User: The target is a ferroxidase, and the site is a mostly helical surface where acidic side chains lie among leucines and aromatic rings. How can an antibody Fv cover the greasy parts without stranding those charges away from water?

Target: MAKQAPKKPRAASKAAAKDKARTAAELERLTPRKLTREQLIEALNDDLAWEYQALIQYVQHAAAISGAQYDAIKAELIVHSNEEHAHAVSLADQIDFLGGVPGVDVYEAHISPDADKMLEQDLDGELDAITRYRERIAQAEMLQEYGLRRALEDILIIEEEHARDLQDALGL

Starting Fv: VH: QVQLQESGPGLVKPSETLSLTCTVSGGMDENQTWTWIRQPPGKGLEWIGYIGFYGSPDYNPSLKSRVTISVDTSKSQFSLKLSSVTAADTAVYYCATSNRRGYFGTDYMDVWGHGTTVTVSS VL: DIQMTQSPSSVSASVGDRVTITCRASQGILAGVAWYQQKPGKAPKLLIYADDFLESGVPSRFSGSGSGTDFTLTISSLQPEDFATYYCQQGTRKTATFGQGTKVEIK

This is the structural model for those sequences.
């Protein structure tokens, strides 16, 4: 691997990786045992608000990012924004199907004058999205909402691809 | 196991900028978040804000105009800057860490630093 | 913002007593509540997360419950080391809010 020198020591990464594995198992146990449809709708609306934020942030970053070394990722940021729009449509449809009202709230986008910082902001957002959708998938299963679960799994696959694109662009 | 330690000047003059650093022993992980909390003398806890591994912060709305939180993962450090301080900013300042959580997971702080006292005085 | 109001502000109790501390949110909250213990001169220590999950290393005499707007921390049989101030906390990744604290004192 050409990028073997991460920003932190290998031993520290191993300790953090152990905590991450423990946290993943604890997250599964933390999923509410008595989840209601109304709670799931509220959580999906929170996901929707984050999708709107991601859409706006990718549009802004794609327009603002400059430098020849960023030309390839700049094109991908537009693709990412289009996919976040598709995720928002999918979530809104699912919320409506469950008897909820799709919300219109939007979380604040992050901006930066520095290209690498833009990509890092985007990567932070993708890691948060991956965490949310893993939890949401488990919750959909708990309520036997298998159509919703499949829609969320399709979204998760794309968010993982987004994270990989950003990691590659950052040399991670 | 992760350990946290706050550092910075214990005395800051009014109208100046309070600047603290938290050093994270055991390294930083991309799925962790890092948080600043303060506690004025004899009073309760106030959440200031947090930052993710890649530098995406969120701030307490009441402090947002004066707060900057930054992270330097190469040094395993994150920092707090609070501008235009007054006597009301005198407190013990804690750093803490948590893991990324979904909607149902409260951002709770499972590891805390020891705290550092900052006094704002002429 | 969601305000968290704890009651009582203090409680005087003897070793062995059952102590109950409540926390009320100004709006219904879906995300779980955390509970912290703080002894004088020390940093807070996480006891309970997600309403009723016990943090590793915390004695089983501590328990949490609640939903919606009303949340409770219970100490089933108070021990000498439990005299401290207790805080509830809510928050998604957006913001976090602490209750004002409940001091548990020896009677």
């Amino acid at each position: 691997m050409a990028k073997q020198a991460p920003k932190k020591p290998r031993a520290a990464s191993k300790a953090a990786a152990k905590d991450k594995a423990r946290t993943a198992a604890e997250l599964e146990r933390l999923t509410p045992r008595k989840l209601t449809r109304e709670q799931l709708i509220e959580a999906l609306n929170d996901d929707l608000a984050w999708e709107y934020q991601a859409l706006i942030q990718y549009v802004q970053h794609a327009a603002a990012i400059s430098g020849a070394q960023y030309d390839a990722i700049k094109a991908e940021l537009i693709v990412h924004s289009n996919e976040e729009h598709a995720h928002a449509v999918s979530l809104a449809d699912q919320i409506d199907f469950l008897g909820g009202v799709p919300g219109v709230d939007v979380y604040e986008a992050h901006i930066s004058p520095d290209a690498d910082k833009m990509l890092e902001q985007d990567l932070d957002g993708e890691l948060d999205a991956i965490t949310r959708y893993r939890e949401r998938i488990a919750q959909a299963e708990m309520l036997q909402e298998y159509g919703l679960r499949r829609a969320l799994e399709d979204i998760l696959i794309i968010e993982e691809e987004h994270a990989r694109d950003l990691q590659d662009a950052l040399g991670l | 196991q992760v350990q946290l330690q706050e550092s910075g000047p214990g005395l800051v003059k009014p109208s100046e900028t309070l600047s603290l650093t938290c050093t994270v022993s055991g390294g930083m992980d991309e799925n962790q978040t890092w948080t600043w909390i303060r506690q004025p003398p004899g009073k309760g806890l106030e959440w200031i804000g947090y930052i993710g591994f890649y530098g995406s912060p969120d701030y307490n709305p009441s402090l947002k105009s004066r707060v900057t939180i930054s992270v330097d993962t190469s040094k395993s450090q994150f920092s707090l800057k609070l501008s235009s301080v007054t006597a009301a900013d005198t407190a013990v300042y804690y750093c803490a860490t948590s893991n990324r959580r979904g909607y149902f997971g409260t951002d709770y702080m499972d590891v805390w630093g020891h705290g550092t006292t900052v006094t704002v005085s002429s | 913002d969601i305000q968290m109001t704890q009651s009582p502000s203090s409680v005087s109790a003897s070793v062995g007593d059952r102590v109950t501390i409540t926390c009320r949110a100004s709006q219904g909250i879906l995300a779980g509540v955390a509970w912290y213990q703080q002894k004088p001169g020390k940093a807070p220590k996480l006891l309970i997360y997600a309403d009723d999950f016990l943090e590793s290393g915390v004695p089983s005499r501590f328990s949490g419950s609640g939903s919606g707007t009303d949340f409770t921390l219970t100490i089933s049989s108070l021990q000498p080391e439990d005299f401290a101030t207790y805080y509830c906390q809510q928050g998604t990744r957006k913001t976090a809010t602490f209750g004002q604290g409940t001091k548990v004192e020896i009677k």

Expert: It needs nonpolar contact alongside well-placed polar partners. At the start, VH CDR-H2 lies against target Asp124, while CDR-H3 and VL reach toward the Glu42 helix. Numbering is sequential along each chain. All structures and binding changes here come from computer prediction, not measurement. Each mutant is compared with the parent, the best design up to that point.

User: Would you expect VH D58Y to loosen the hold on the target?

Expert: No, the predicted hold tightens. In CDR-H2, Asp58 only grazes target His110, whereas Tyr58 lies against Trp50 and His110 and hydrogen-bonds to Gln53. The ring probably supplies the reach and flat surface that aspartate lacks. This mutant becomes the parent.

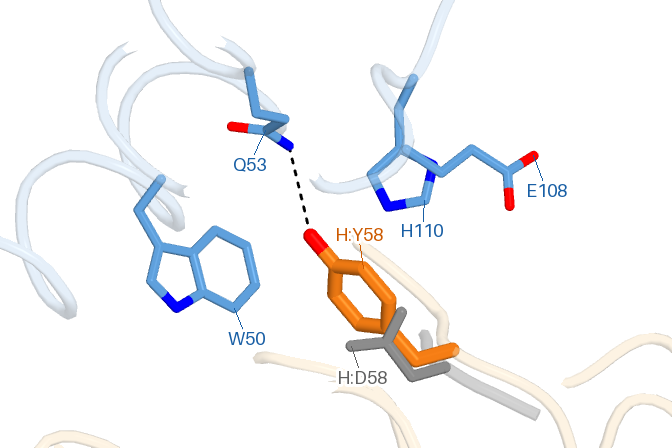
VH D58Y near target Trp50, Gln53 and His110, with the old side chain gray, the new one orange and target residues blue. In every panel, a dashed line is a polar contact in that particular model; the text goes by what most predictions agree on, which may be fewer bonds.

User: Can VH Y54N out-bind the parent?

Expert: No, it is predicted to fall far short. Tyr54, also in CDR-H2, covers target Glu120, Leu123, Asp124, Leu127 and Leu172, and its backbone hydrogen-bonds to Asp124. The mutant has no reliable pose, plausibly because a small amide cannot cover those leucines.

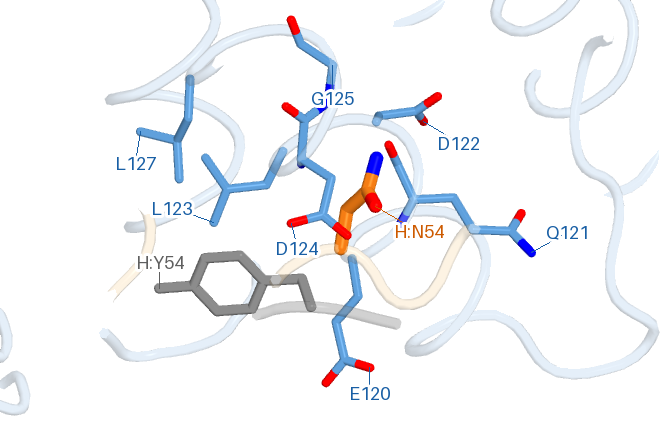
VH Y54N, overlaid on the parent's pose, near target Leu123, Asp124 and Leu127.

User: Is binding preserved with VH Y58R plus VL L30R and F53K?

Expert: No, predicted binding drops sharply, with no dependable pose. In the parent, VH Tyr58 meets target Trp50, Gln53 and His110, VL Leu30 in CDR-L1 touches Gln39, and VL Phe53 in CDR-L2 touches Glu26 and Arg29. Positive charge may be a poor substitute for that packing, but no single swap can be blamed.

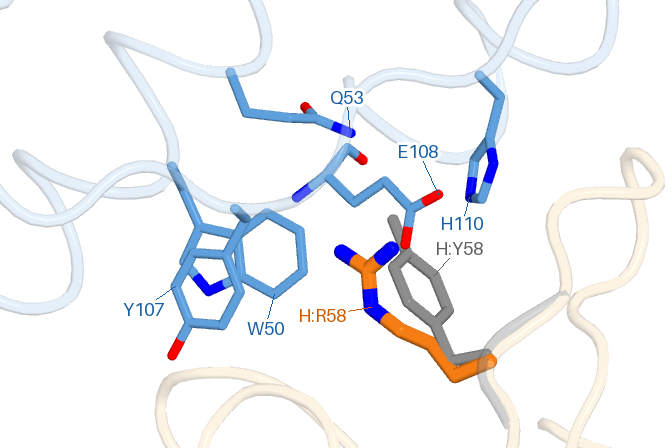
VH Y58R, overlaid on the parent's pose, near target Trp50, Gln53 and His110.

User: Would VH S56H loosen the hold?

Expert: Yes, greatly, in the prediction. Ser56 in CDR-H2 hydrogen-bonds to target Asp124 through both backbone and hydroxyl. Histidine yields no convincing pose, and its ring is probably too bulky for such a close fit.

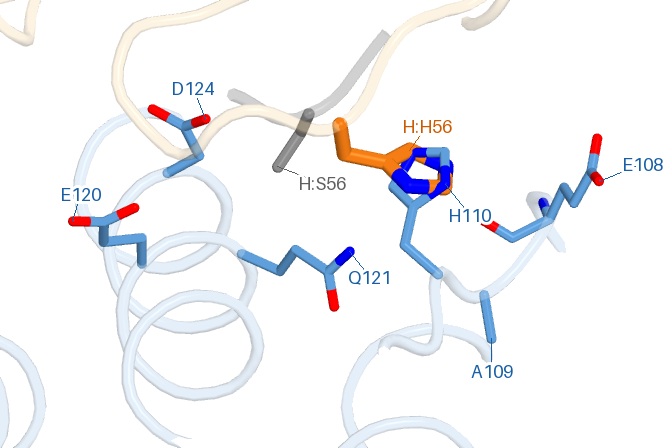
VH S56H, overlaid on the parent's pose, near target Glu120, Gln121 and Asp124.

User: Can VH Y54R, Y58L and D110L together beat the parent?

Expert: No, they are predicted to bind far more weakly, and the pose is uncertain. Both CDR-H2 tyrosines are gone, along with VH Asp110 in CDR-H3, which only brushes target Arg22. Losing the rings seems the likelier cause, though the swaps are not separated.

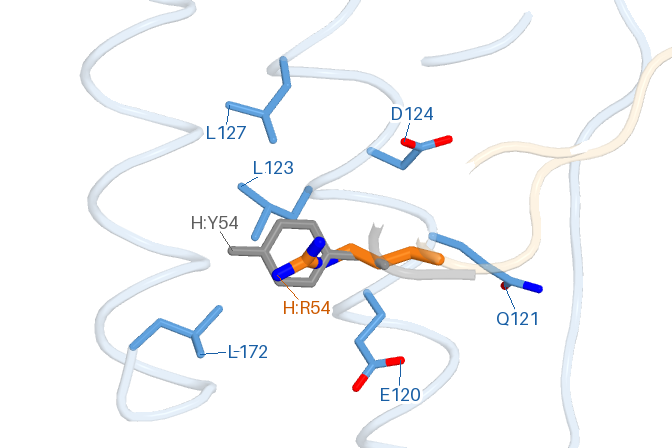
VH Y54R near target Glu120, Leu123, Asp124 and Leu127.

User: Does binding survive VH R101E?

Expert: Yes, predicted binding is essentially preserved. Arg101 in CDR-H3 skims target Asp128 and Thr131, and Glu101 rests on Thr131, while VH Tyr103 loses contact with Glu26 and Glu135. Charge seems to matter little here. The parent stays.

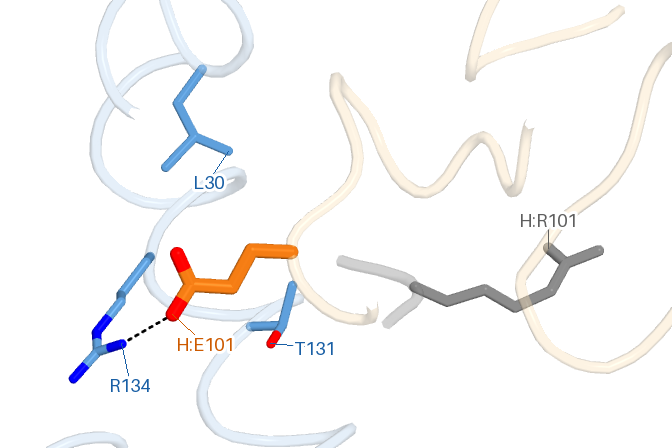
VH R101E, with the old binder overlaid on the new pose, near target Leu30, Thr131 and Arg134.

User: Would you expect VH F104Y to weaken the grip?

Expert: No, the modelled grip strengthens. Phe104 in CDR-H3 touches target Leu30 and Gln139, and Tyr104 adds Leu35 as the pose shifts and VH Tyr103 leaves Glu26. The hydroxyl has no evident hydrogen bond, so better packing may be the reason. The swap is kept.

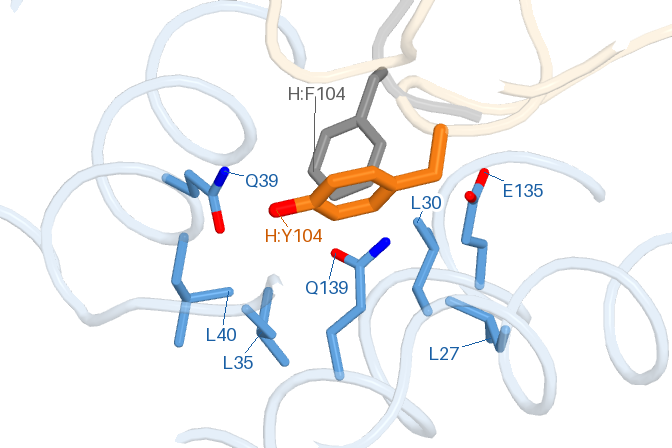
VH F104Y near target Leu30, Leu35 and Gln139.

User: Can VH G52Q out-bind that new parent?

Expert: Yes, the prediction says it can. Gly52 in CDR-H2 hardly reaches target Asp124, but Gln52 presses against it and hydrogen-bonds to Asp128. VL Phe53 also gains contact with target Arg33. A neutral amide likely suits this gap between carboxylates, and it carries forward.

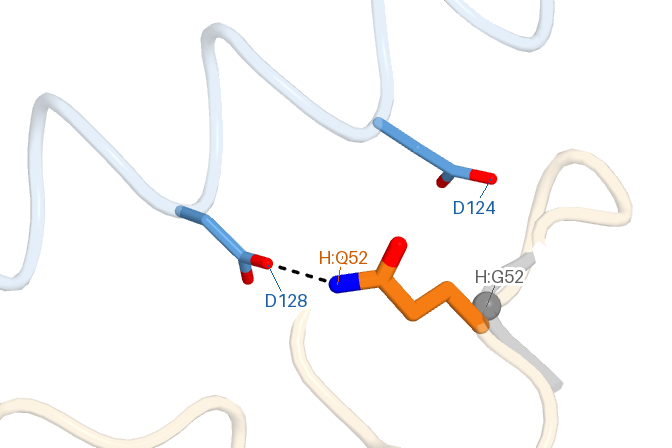
VH G52Q near target Asp124 and Asp128.

User: Is binding preserved with VH R101E, G102V and G105A?

Expert: Preserved and improved, as modelled. The old CDR-H3 residues make only glancing contacts among target Thr131, Arg132 and Glu135. Now the pose shifts: Ala105 sits on Thr131 and Arg132, Glu101 grazes target Leu30, and Val102 has no lasting partner. VH Tyr104 gains contact with target Leu30, while VL Leu30 meets Asp46 and makes a backbone hydrogen bond to Arg33.

Replacing glycines may stiffen the loop. R101E alone ties with an earlier parent, but the credit here belongs to the set, and all three are kept.

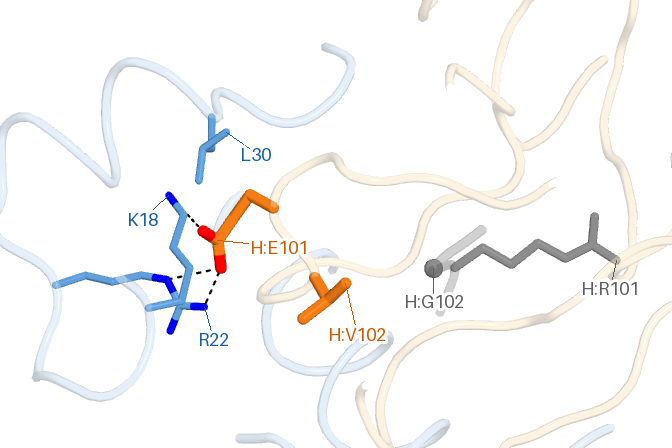
VH R101E and G102V, with the old binder overlaid on the new pose, near target Lys18, Arg22 and Leu30.

User: Would VH Y54H and E101G with VL K94P loosen the hold?

Expert: Yes, it is predicted to loosen. VH His54 keeps target Glu120, Leu123 and Asp124 but gives up Leu127 and Leu172, and VH Gly101 loses the slight touch on target Leu30. In CDR-L3, Lys94 brushes Tyr107, whereas Pro94 packs against it and Trp50. VH Tyr104 and Ala105 gain hydrogen bonds to Thr31 and Glu135. The uncovered leucines may outweigh these gains, which would fit Y54N, but the swaps are confounded.

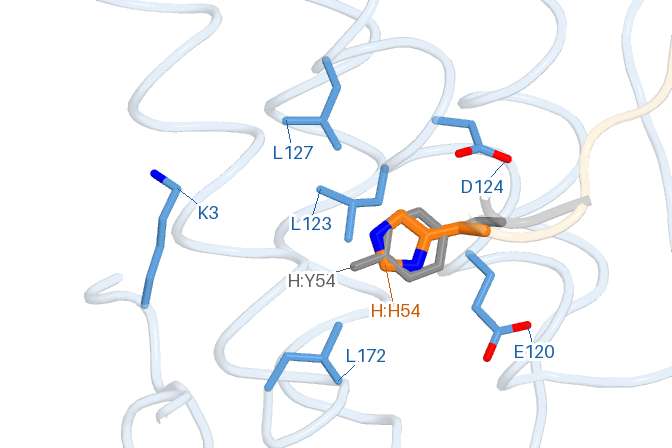
VH Y54H near target Leu123, Asp124, Leu127 and Leu172.

User: Can VH T33Y outdo the parent?

Expert: No, it falls short in the prediction. Thr33 in CDR-H1 has no stable target contact, and Tyr33 hydrogen-bonds to target Asp128. However, the pose moves and VH Tyr104 loses Pro32, so the new bond may come at the expense of the overall fit.

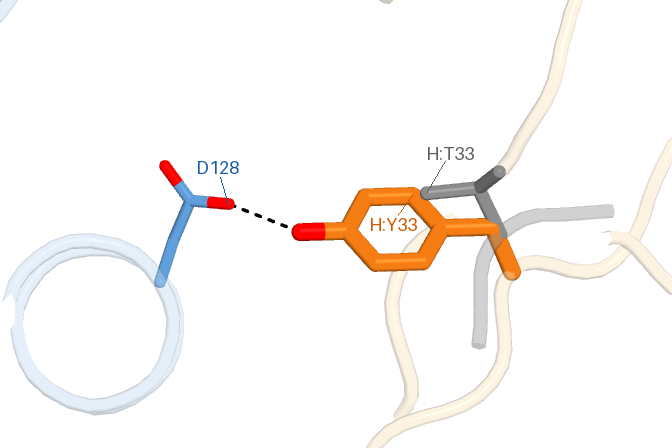
VH T33Y near target Asp128.

User: Is binding preserved in VH Y58F?

Expert: No, predicted binding is reduced. Phe58 keeps target Trp50 but loses His110 and the Gln53 hydrogen bond, and VH Pro57 also leaves His110. Gains elsewhere, including a salt bridge from VH Asp110 to target Arg29, do not compensate. The hydroxyl may help seat this stretch of the loop.

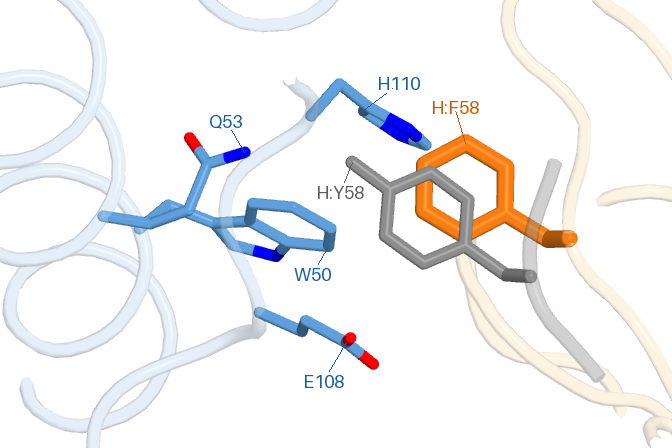
VH Y58F near target Trp50, Gln53 and His110.

User: Would VL K94P alone loosen the hold?

Expert: No, the computed hold is about the same, so the parent stays. Pro94 again replaces a faint touch on target Tyr107 with packing on Tyr107 and Trp50. The pose shifts, VH Tyr103 gains target Leu30, and VH Tyr58 loses its bond to Gln53, so gains and losses may cancel. This points to the VH swaps as the trouble in the earlier mutant containing K94P.

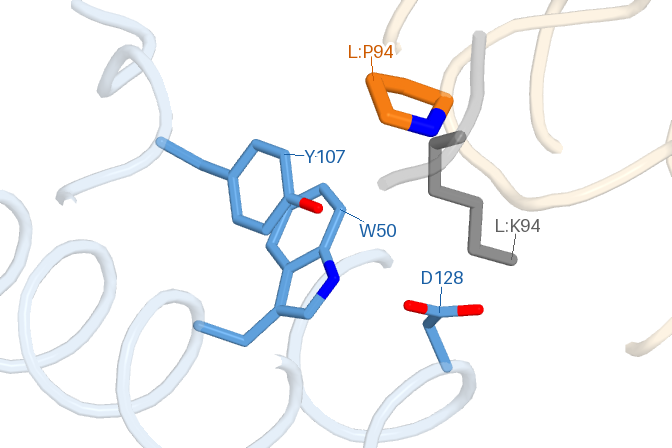
VL K94P near target Trp50 and Tyr107.

User: Can VH Y104R out-bind the parent?

Expert: No, it is a predicted tie, and Tyr104 stays. Tyrosine lies against target Leu30, Pro32, Arg134 and Glu135. Arginine touches Thr31, Pro32 and Glu135 and forms a salt bridge with that glutamate, which may offset the lost ring packing.

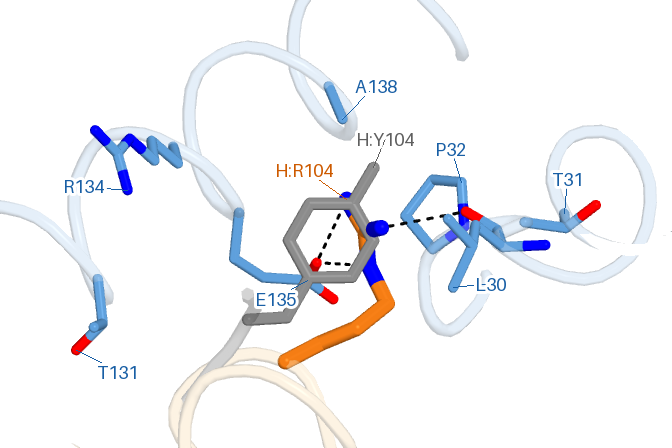
VH Y104R near target Thr31, Pro32 and Glu135.

User: Is binding preserved in VH G55T?

Expert: No, predicted binding is greatly reduced, and no trustworthy pose emerges. Gly55 in CDR-H2 makes a backbone hydrogen bond to target Asp124. A branched side chain probably crowds the helix or distorts the turn.

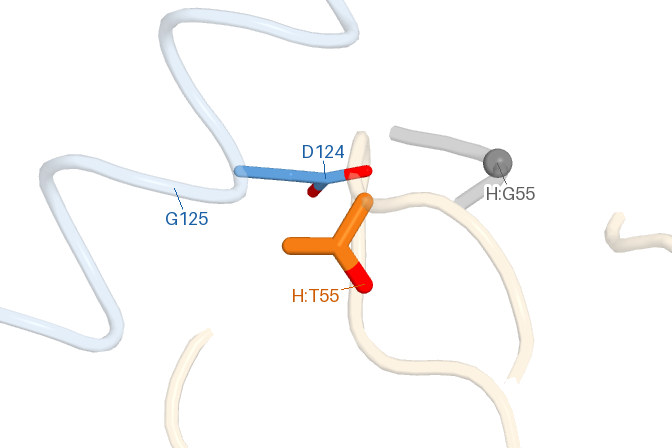
VH G55T, overlaid on the parent's pose, near target Asp124 and Gly125.

User: Which design is best overall?

Expert: The one with VH G52Q, D58Y, R101E, G102V, F104Y and G105A, and VL unchanged. It is predicted to bind far better than the start, with a confidently modelled interface.

Best design: VH: QVQLQESGPGLVKPSETLSLTCTVSGGMDENQTWTWIRQPPGKGLEWIGYIQFYGSPYYNPSLKSRVTISVDTSKSQFSLKLSSVTAADTAVYYCATSNREVYYATDYMDVWGHGTTVTVSS VL: DIQMTQSPSSVSASVGDRVTITCRASQGILAGVAWYQQKPGKAPKLLIYADDFLESGVPSRFSGSGSGTDFTLTISSLQPEDFATYYCQQGTRKTATFGQGTKVEIK

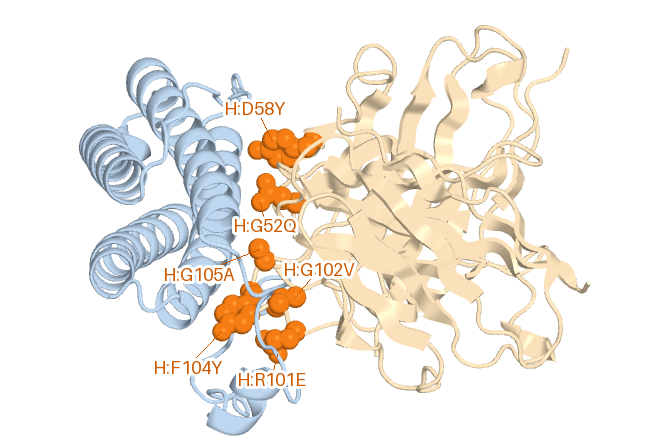
The whole final complex, with the target pale blue, the binder pale orange and side chains that differ from the start as orange spheres.

User: What does this target want from a binder?

Expert: The predictions favor a close CDR-H2 fit around target Asp124. That means tyrosine at VH 54 to cover the leucines, glycine at 55 and serine at 56 to hydrogen-bond at short range, and glutamine at 52 as a neutral polar partner. Tyrosine at VH 58, hydroxyl included, suits target Trp50, Gln53 and His110.

CDR-H3 appears more tolerant. Tyrosine or arginine serves at VH 104 near target Pro32 and Glu135, and Glu101, Val102 and Ala105 are favored as a set. VL Leu30 and Asp51 complete the interface around target Arg33, though neither is tested alone.

The predictions argue against added bulk at VH 55 or 56, replacing either CDR-H2 tyrosine, and tyrosine at VH 33. A new contact is worth little if it unseats those already in place.